# Mutating a minibinder against an ACT domain-containing protein

The target is an ACT domain-containing protein from Micrococcales.

Target sequence: MPTAVVRVIVDATPDPKRLAGGVARLRAQGFTLLEHSTRPSDADSIEIALLRDDEDFEWSDDDAVSFCQQVFDAPAALGVTTFVSRGTDDDARSVLARFDLVGDVRRAVIEGSDVVTVTVPRAEMRRVPESRLHTALEAALNAEVQIVLTD

Starting minibinder: SELQIIYIFEQDGIHLEAELYDDDTVYVEFIDEDGNVEIFTIPLSEIDERIAQESNEDLKRGLKGFLFAVEDYR

Predicted structure:
């Protein structure tokens, strides 16, 4: 999946010490926090922006909300989620990882067209909806994708 | 209406931003490799037809990426 910024709106305005402590607890859990701010239209809430790009620590939107509720002892809800794609090989590998796959990514010009070949072990593809993987890879790479199976 | 999702694609001077609102309205801003800007608003349900009619391959692929992000979010 592309890099995502998941925003959580927390119904609290903790003083600076409690805010710093909460941020430290989120970071200790493995979250990458980009910013936090008081919302302009609601002085009784803050916005926590979390980067989802770490393949070693996977979390759902619900996890983000739950941890923020626990850390700040207050209700929380999802705000805006921003997805970012740059068409890199790392973006393609992130898509593969979401399907529990590891594979090679190779770019070439085939018959005058740019084509990205993604090579995946055949044994791993039995549990994967190939059409969904193909669509996700083309979206992440903004390029034509061919999936090649190996042994 | 409230903004739910922002999708951003950046590669080789191409920029696409697609914003999904809670009424299923989509705002799109596309900048091609020459810096030409195209801006439009379209219902989410019409994006597939918009892709089919579009001749710019970078815009088509960007809109497909946006739909994938929306499907994964929802």
């Amino acid at each position: 999946m592309p890099t995502a910024v998941v925003r959580v709106i927390v119904d609290a305005t903790p003083d600076p010490k409690r805010l710093a402590g909460g941020v430290a607890r989120l970071r200790a859990q493995g979250f990458t926090l980009l910013e936090h701010s008081t919302r302009p239209s609601d002085a009784d809430s803050i916005e926590i922006a979390l980067l989802r790009d770490d393949e070693d620590f996977e979390w759902s939107d619900d996890d983000a909300v739950s941890f923020c509720q626990q850390v700040f002892d207050a209700p929380a809800a999802l705000g805006v989620t921003t997805f970012v794609s740059r068409g890199t090989d790392d973006d393609a590998r992130s898509v593969l990882a979401r399907f529990d796959l590891v594979g090679d990514v190779r770019r070439a010009v085939i018959e005058g067209s740019d084509v990205v070949t993604v090579t995946v072990p055949r044994a791993e593809m039995r549990r994967v909806p190939e059409s969904r993987l193909h669509t996700a890879l083309e979206a992440a790479l903004n390029a034509e994708v061919q999936i090649v199976l190996t042994d | 209406s409230e903004l739910q999702i922002i999708y951003i694609f950046e590669q080789d001077g191409i920029h696409l931003e697609a914003e999904l609102y809670d009424d299923d309205t989509v705002y799109v801003e596309f900048i091609d490799e020459d810096g030409n800007v195209e801006i439009f608003t379209i219902p989410l349900s019409e994006i597939d037809e918009r892709i089919a009619q579009e001749s710019n391959e970078d815009l088509k692929r960007g809109l497909k990426g946006f739909l994938f992000a929306v499907e994964d979010y929802r």

All structures and binding outcomes here are computed predictions, and none has been measured.

## D12→K/E57→I

If the starting binder undergoes D12→K/E57→I, its complex with the target is predicted to form more readily. Neither original residue holds a lasting contact. The new lysine, in a binder loop, makes a salt bridge with target D114, while I57 in helix 2 stays out of the interface. Elsewhere, binder Y7 meets target F83, binder D58 hydrogen-bonds to target N142, and binder R61 pairs with target E138. Better charge complementarity is a plausible cause, though neither mutation is tested alone. This mutant becomes the running best.

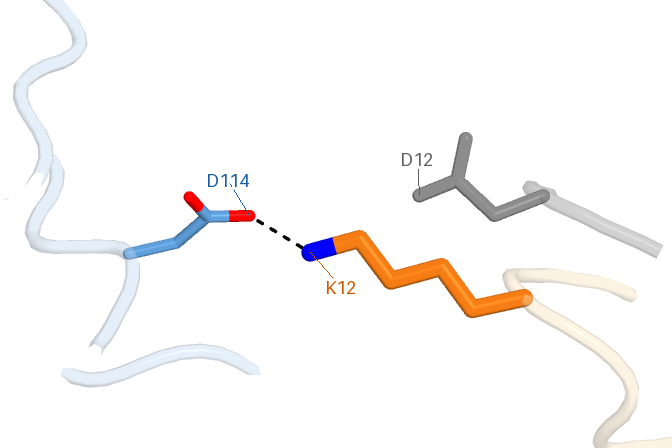
D12→K beside target D114, with the old side chain in gray, the new one in orange and the target in blue. These views use one predicted model apiece and draw its polar contacts as dashes; the discussion ignores those that don't recur across predictions.

## L3→M/R61→K

Applied to the running best, L3→M/R61→K is predicted to be detrimental to binding. At binder loop position 3, methionine touches target V80 as leucine does. In helix 2, binder R61 lies against target E138, N142 and A143, with a salt bridge to E138 and a hydrogen bond to N142. Lysine merely rests against N142, and binder D58 loses its hydrogen bond too. Positive charge alone may be a poor substitute for arginine's broad guanidinium group. Neither mutation is kept.

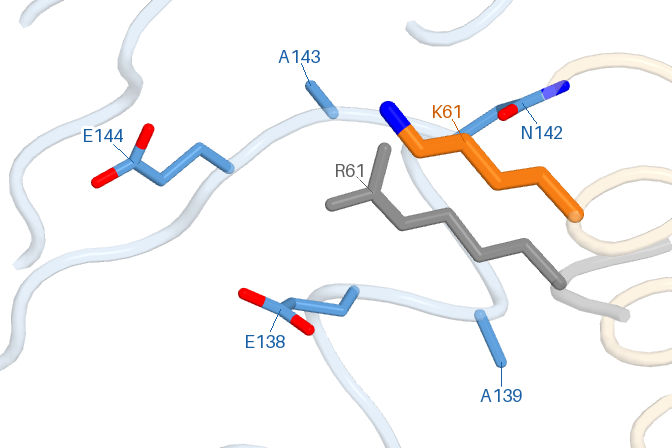
R61→K with target E138, N142 and A143.

## L3→Y/I8→S

The prediction for L3→Y/I8→S is a probable impairment, and a large one. In the running best, binder L3 touches target V80, while I8 in strand 1 leans on target T82 and bonds through its backbone to F83 and S85. The mutant cannot be placed reliably, so its contacts are unknown. A small polar serine may weaken the pairing strand, or tyrosine may fit the loop poorly. The pair is discarded.

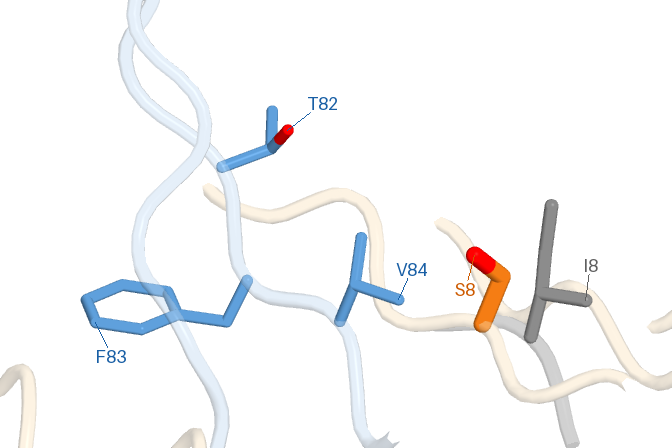
I8→S with target T82, F83 and V84.

## Y7→V/F9→Y

The complex bearing Y7→V/F9→Y is predicted to be looser than that of the running best. Both positions lie in binder strand 1. Valine keeps Y7's contact with target F83 but no longer reaches S85, and tyrosine keeps F9's contact with target S85 but loses N142. Either the shorter side chain or the added hydroxyl could be responsible, and neither is carried forward.

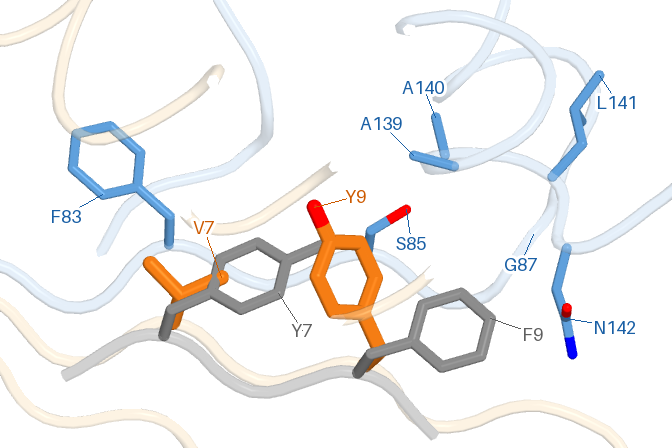
Y7→V/F9→Y with target F83, S85 and N142.

## F9→L/D58→Y

With F9→L/D58→Y, the complex is expected to form about as readily as before. Binder L9 preserves the contacts with target S85 and N142, suggesting that an aromatic ring is unnecessary here. In helix 2, Y58 replaces the aspartate's hydrogen bond to target N142 with a backbone hydrogen bond and some packing, while binder R61 loses its bond to that asparagine. Gains and losses may cancel. The running best stands.

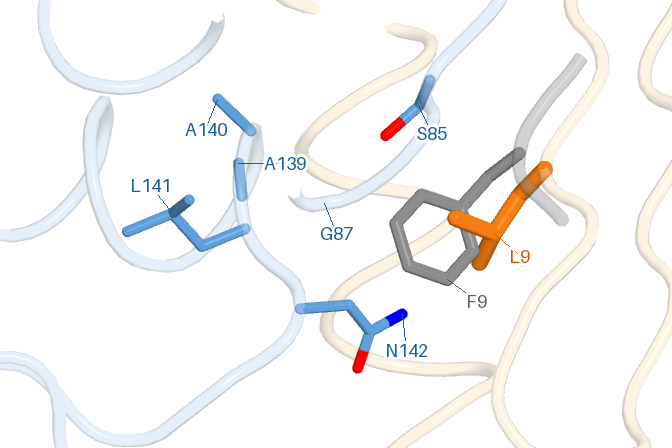
F9→L with target S85, L141 and N142.

## L3→N

L3→N is predicted to be detrimental to binding the target. Asparagine still touches target V80 from the binder loop, but binder Y73 loses contact with target T81. A polar amide is presumably a poorer partner for valine than leucine is, so a contact can persist while contributing less. Leucine stays.

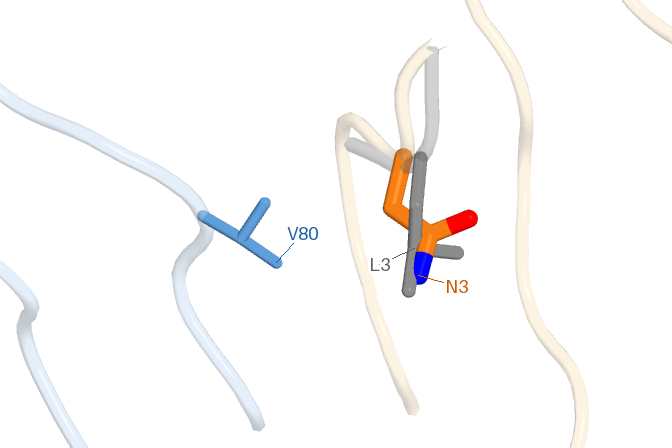
L3→N beside target V80.

## F9→E/D72→A

For F9→E/D72→A, the forecast is a severe impairment. Beforehand, binder F9 contacts target S85 and N142, and D72 in helix 2 touches target M1 and forms a salt bridge with R98. No dependable arrangement emerges for the mutant. Burying a carboxylate at position 9 could be costly, but that cannot be separated from the removal of the aspartate. Both mutations are dropped.

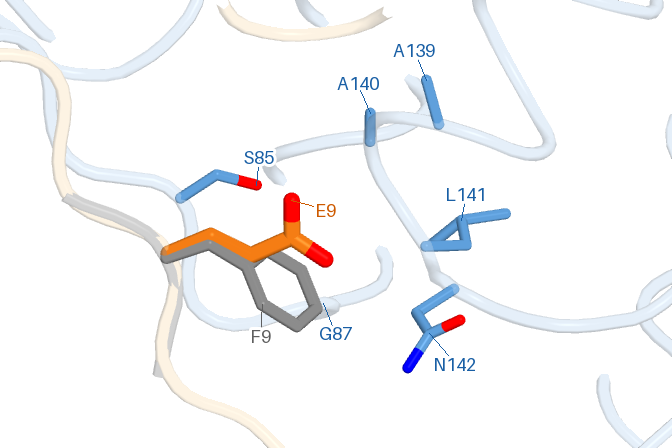
F9→E, overlaid on the earlier design's pose, with target S85, A139 and N142.

## F9→D/R61→L

The complex bearing F9→D/R61→L is predicted to be far looser than that of the running best, and its geometry is uncertain. Binder F9 and R61 both normally touch target N142. Aspartate puts a charge in place of a nonpolar ring, and leucine cannot reproduce arginine's polar bonds to target E138 and N142. Either change could disrupt this patch, and the mutant is set aside.

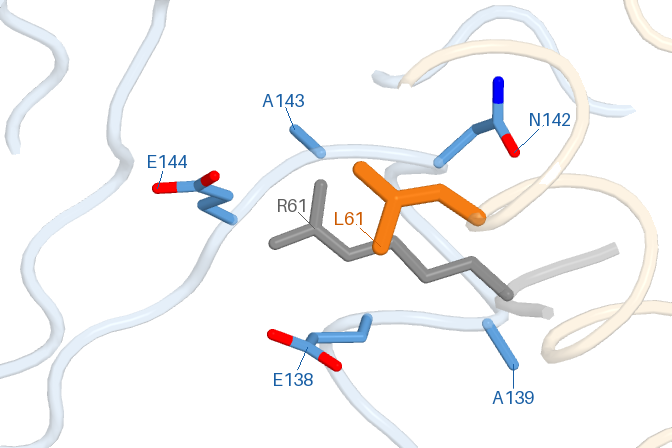
R61→L with target E138, N142 and A143.

## F9→I/E10→F

If the binder undergoes F9→I/E10→F, its complex is expected to form less readily. In strand 1, I9 only grazes target S85 and leaves N142, to which binder R61 also stops hydrogen-bonding. Binder F10 keeps the glutamate's backbone bond to target S85 and adds contact with V84. Isoleucine's branch near the backbone may fit poorly, although the cause is not isolated. The running best is unchanged.

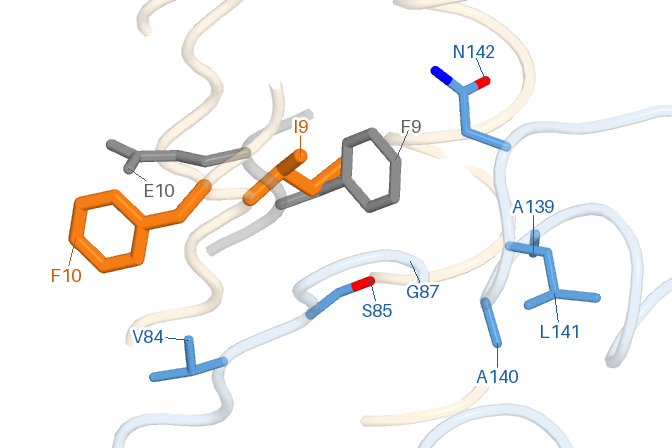
F9→I/E10→F with target V84, S85 and N142.

## D72→N

Applied to this binder, D72→N is predicted to be neutral for binding. The amide gives up the salt bridge to target R98 and only brushes that residue and M1. Binder R61 also loses its salt bridge to target E138, while binder Y73 gains contact with target D61. The charge at position 72 thus appears dispensable, despite its appealing ion pair. With no gain, D72 remains.

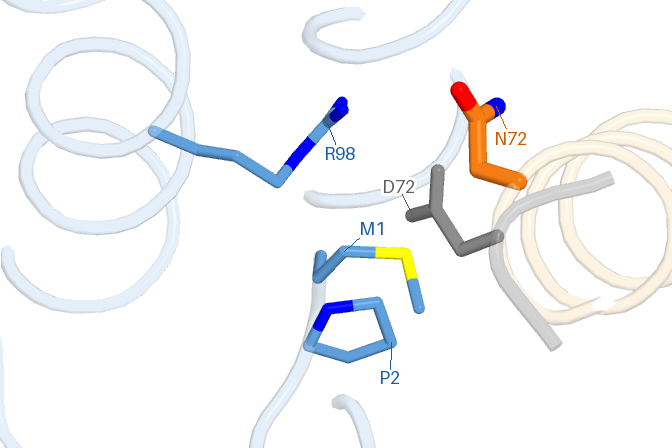
D72→N with target M1, P2 and R98.

## Y7→E

Y7→E is computed to be a probable impairment, and a heavy one. Binder Y7 lies across target F83 and S85 in the middle of the paired strand, and with glutamate there the binder finds no trustworthy placement. Because this mutation comes alone, the loss belongs to position 7. It likely reflects forfeited aromatic packing and the cost of a charge beside the target's phenyl ring. Tyrosine is retained.

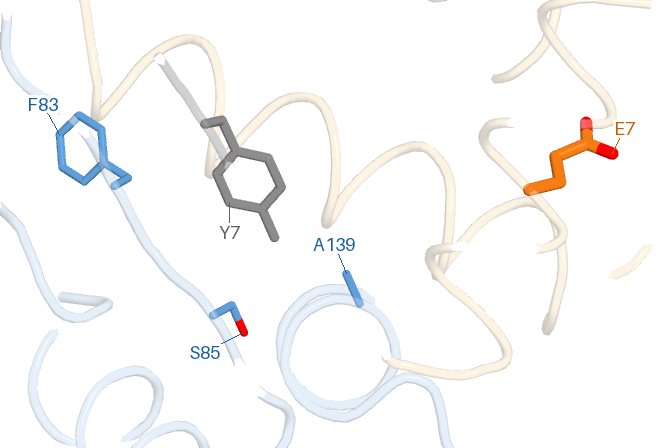
Y7→E, overlaid on the earlier design's pose, with target F83, S85 and A139.

## A69→Y

The modelled complex bearing A69→Y is likely no different in strength from that of the running best. From helix 2, tyrosine keeps alanine's contact with target F83 and also reaches P2. Binder F9 and Y73 pick up target R86 and D61, respectively, but binder R61 loses its hydrogen bond to target N142 and binder E71 its salt bridge to target R132. There seems to be room for bulk, without net benefit. Alanine stays.

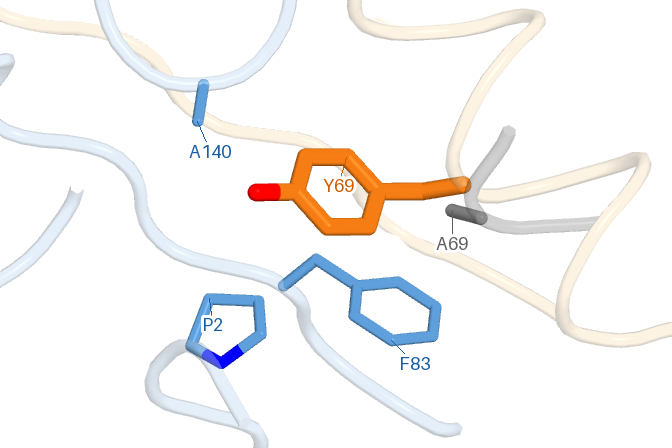
A69→Y with target P2, F83 and A140.

## I6→M/R61→I

After I6→M/R61→I, the complex is predicted to form far less readily. In strand 1, M6 keeps the backbone bonds to target T81 and F83 and the contact with T82, but loses V80. Binder I61 sits against target A139 and N142 with none of arginine's polar bonds. Binder D58 also loses its bond to target N142, and binder D72 its packing against target R98. Weakening strand and helix together may explain the size of the loss. Neither mutation is kept.

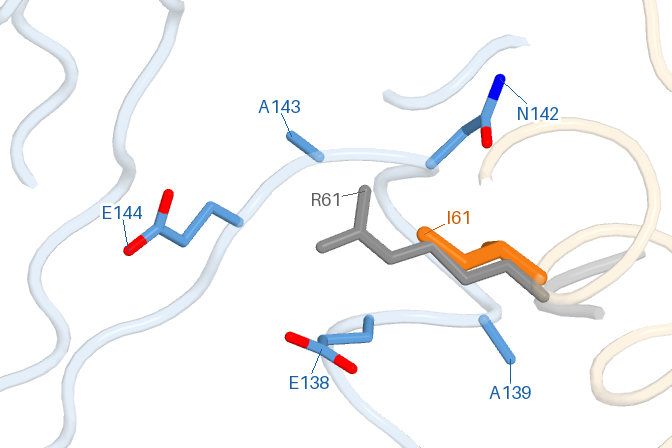
R61→I with target E138, A139 and N142.

## I8→L/D72→S

I8→L/D72→S is predicted to be detrimental to binding. Binder L8 retains isoleucine's backbone bonds and its contact with target T82. Binder S72 leaves target M1 and trades the salt bridge to R98 for a hydrogen bond. These local changes look mild, but binder R61 also loses its polar bonds to target E138 and N142, so the damage may be indirect. The running best stands.

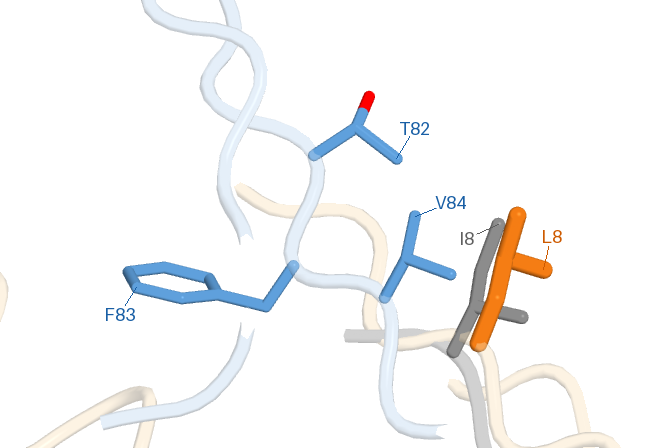
I8→L with target T82, F83 and V84.

## I8→R/Y73→F

The prediction for I8→R/Y73→F is a probable impairment. Binder R8 maintains the backbone pairing but abandons target T82, whereas F73 in helix 2 touches target T81 and F83 just as tyrosine does. Binder Y7 slips off target F83, and binder R61 again loses its polar bonds. The contacts cast more suspicion on the charged residue in the strand, without proving it responsible. The pair is discarded.

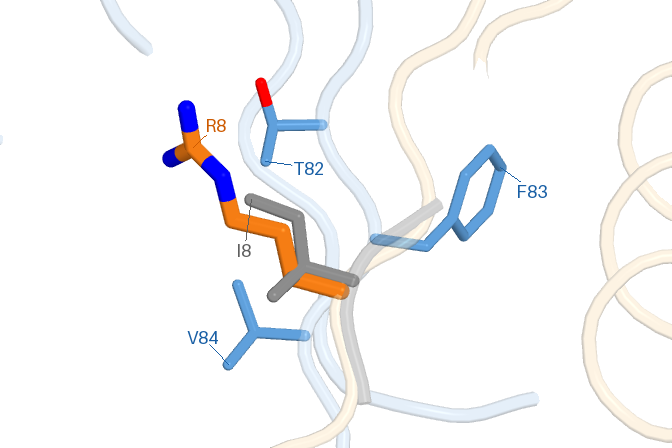
I8→R with target T82, F83 and V84.

## Q11→N/R61→T

The complex bearing Q11→N/R61→T is expected to be looser than that of the running best. In strand 1, Q11 hydrogen-bonds to the backbone of target L141, whereas the shorter N11 rests against target R86. Binder T61 touches target A139 and N142 but makes none of arginine's polar bonds, and binder D58 loses its hydrogen bond. This resembles earlier replacements of R61, making threonine the likelier cause. The mutant is not adopted.

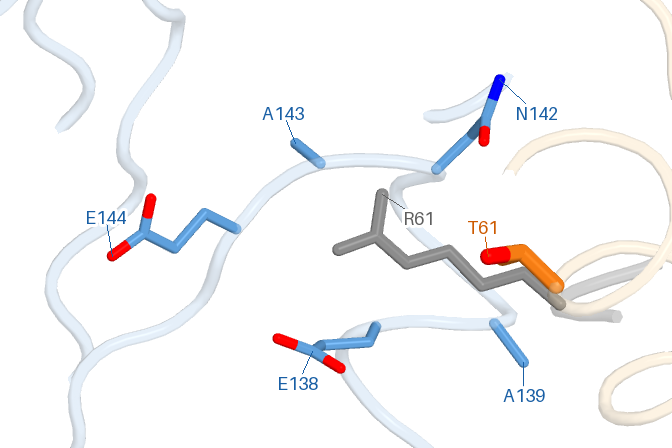
R61→T with target E138, A139 and N142.

## L3→I/Q11→K

If the binder undergoes L3→I/Q11→K, its complex is predicted to form about as readily. Isoleucine preserves the nonpolar contact with target V80. Lysine keeps the bond to the backbone of target L141 and adds one to that of N142, while binder F9 gains target R86 and G87. However, binder R61 loses its hydrogen bond to target N142, binder D58 switches to a backbone bond there, and binder D72 loses packing against target R98. The exchange appears even, and the running best remains.

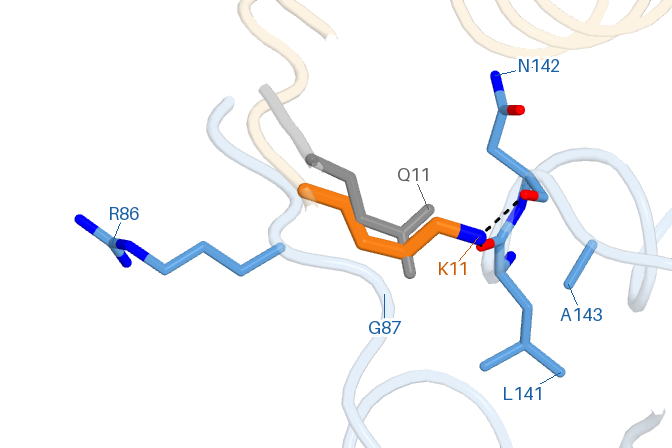
Q11→K with target R86, L141 and N142.

## F9→M

Applied to the running best, F9→M is predicted to be highly beneficial for binding. Methionine only skims target S85 and N142, where phenylalanine lies against them, and binder K12 gains a hydrogen bond to the backbone of target N142. These contacts do not readily explain so large a gain. Perhaps a flexible, unbranched, nonpolar side chain lets the neighbouring binder loop settle more comfortably. F9→M joins D12→K/E57→I in the running best.

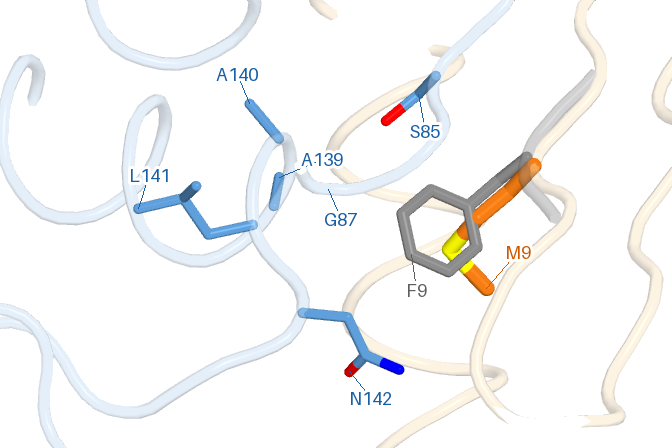
F9→M with target S85, G87 and N142.

## Q11→N/K64→Q

For Q11→N/K64→Q, the forecast is a probable improvement. In the current running best, binder Q11 rests against target R86, and asparagine keeps that contact while adding a hydrogen bond to N142. In helix 2, Q64 settles onto target T135 and A139, which lysine hardly reaches, and binder R61 also gains target A139. A neutral amide may suit this uncharged patch better. Q11→N fared worse alongside R61→T, but the background differs, and neither mutation here is tested alone. Both are carried forward.

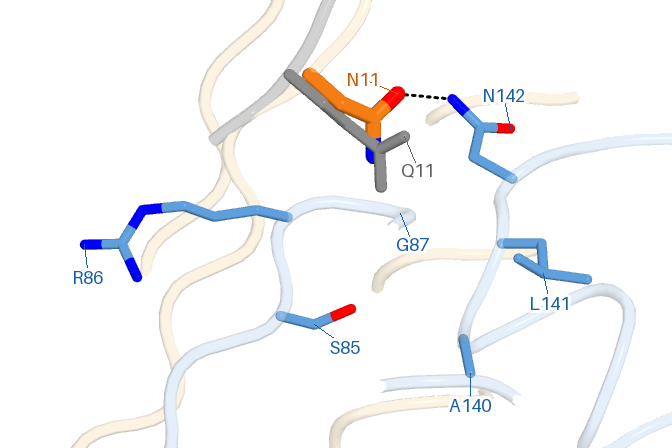
Q11→N with target R86, L141 and N142.

## The design bearing F9→M/Q11→N/D12→K/E57→I/K64→Q

The overall best carries these five mutations. It is predicted to bind far better than the starting design, and its interface is modelled with confidence.

Final sequence: SELQIIYIMENKGIHLEAELYDDDTVYVEFIDEDGNVEIFTIPLSEIDERIAQESNIDLKRGLQGFLFAVEDYR

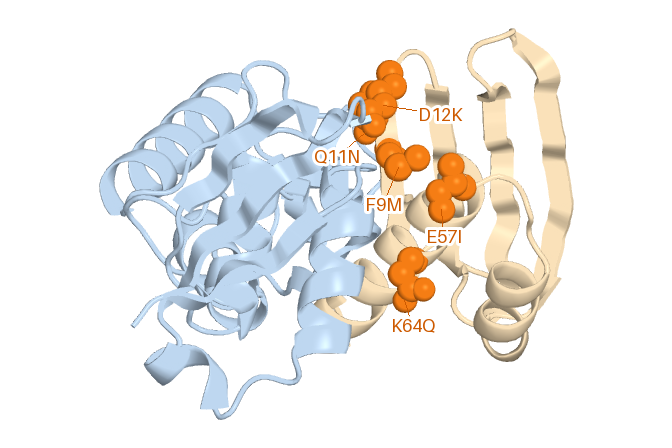
The whole final complex, with the target in pale blue, the binder in pale orange and the side chains that differ from the start as orange spheres.

## What the target wants from a binder

The predictions favor a binder strand whose positions 4, 6, 8 and 10 pair through the backbone with target T81, F83 and S85. Nonpolar side chains accompany this pairing: leucine or perhaps isoleucine at binder position 3 against target V80, and isoleucines at 5, 6 and 8. Binder Y7 covers target F83 together with I5, A69 and Y73. At position 9, methionine is clearly preferred to phenylalanine despite its light contacts.

Around target E138 and N142, the predictions favor a polar network of binder R61, D58, N11 and K12. In the final model, K12 bonds to the backbone of target N142 rather than pairing with D114. Every mutant lacking R61 fares worse, although each carries a second mutation. Along helix 2, binder Q64 and F68 cover the target helix at T135, A136 and A139, while binder E71 and D72 pair with target R132 and R98. Asparagine at 72 and tyrosine at 69 are tolerated without benefit.

The clearest choices to avoid are glutamate at binder position 7 and asparagine at 3. Double mutants also argue against acids at 9, polar or charged residues at 8, and replacing R61. Added contacts alone do not ensure better predicted binding, and each gain here leaves the strand pairing and R61's polar bonds in place.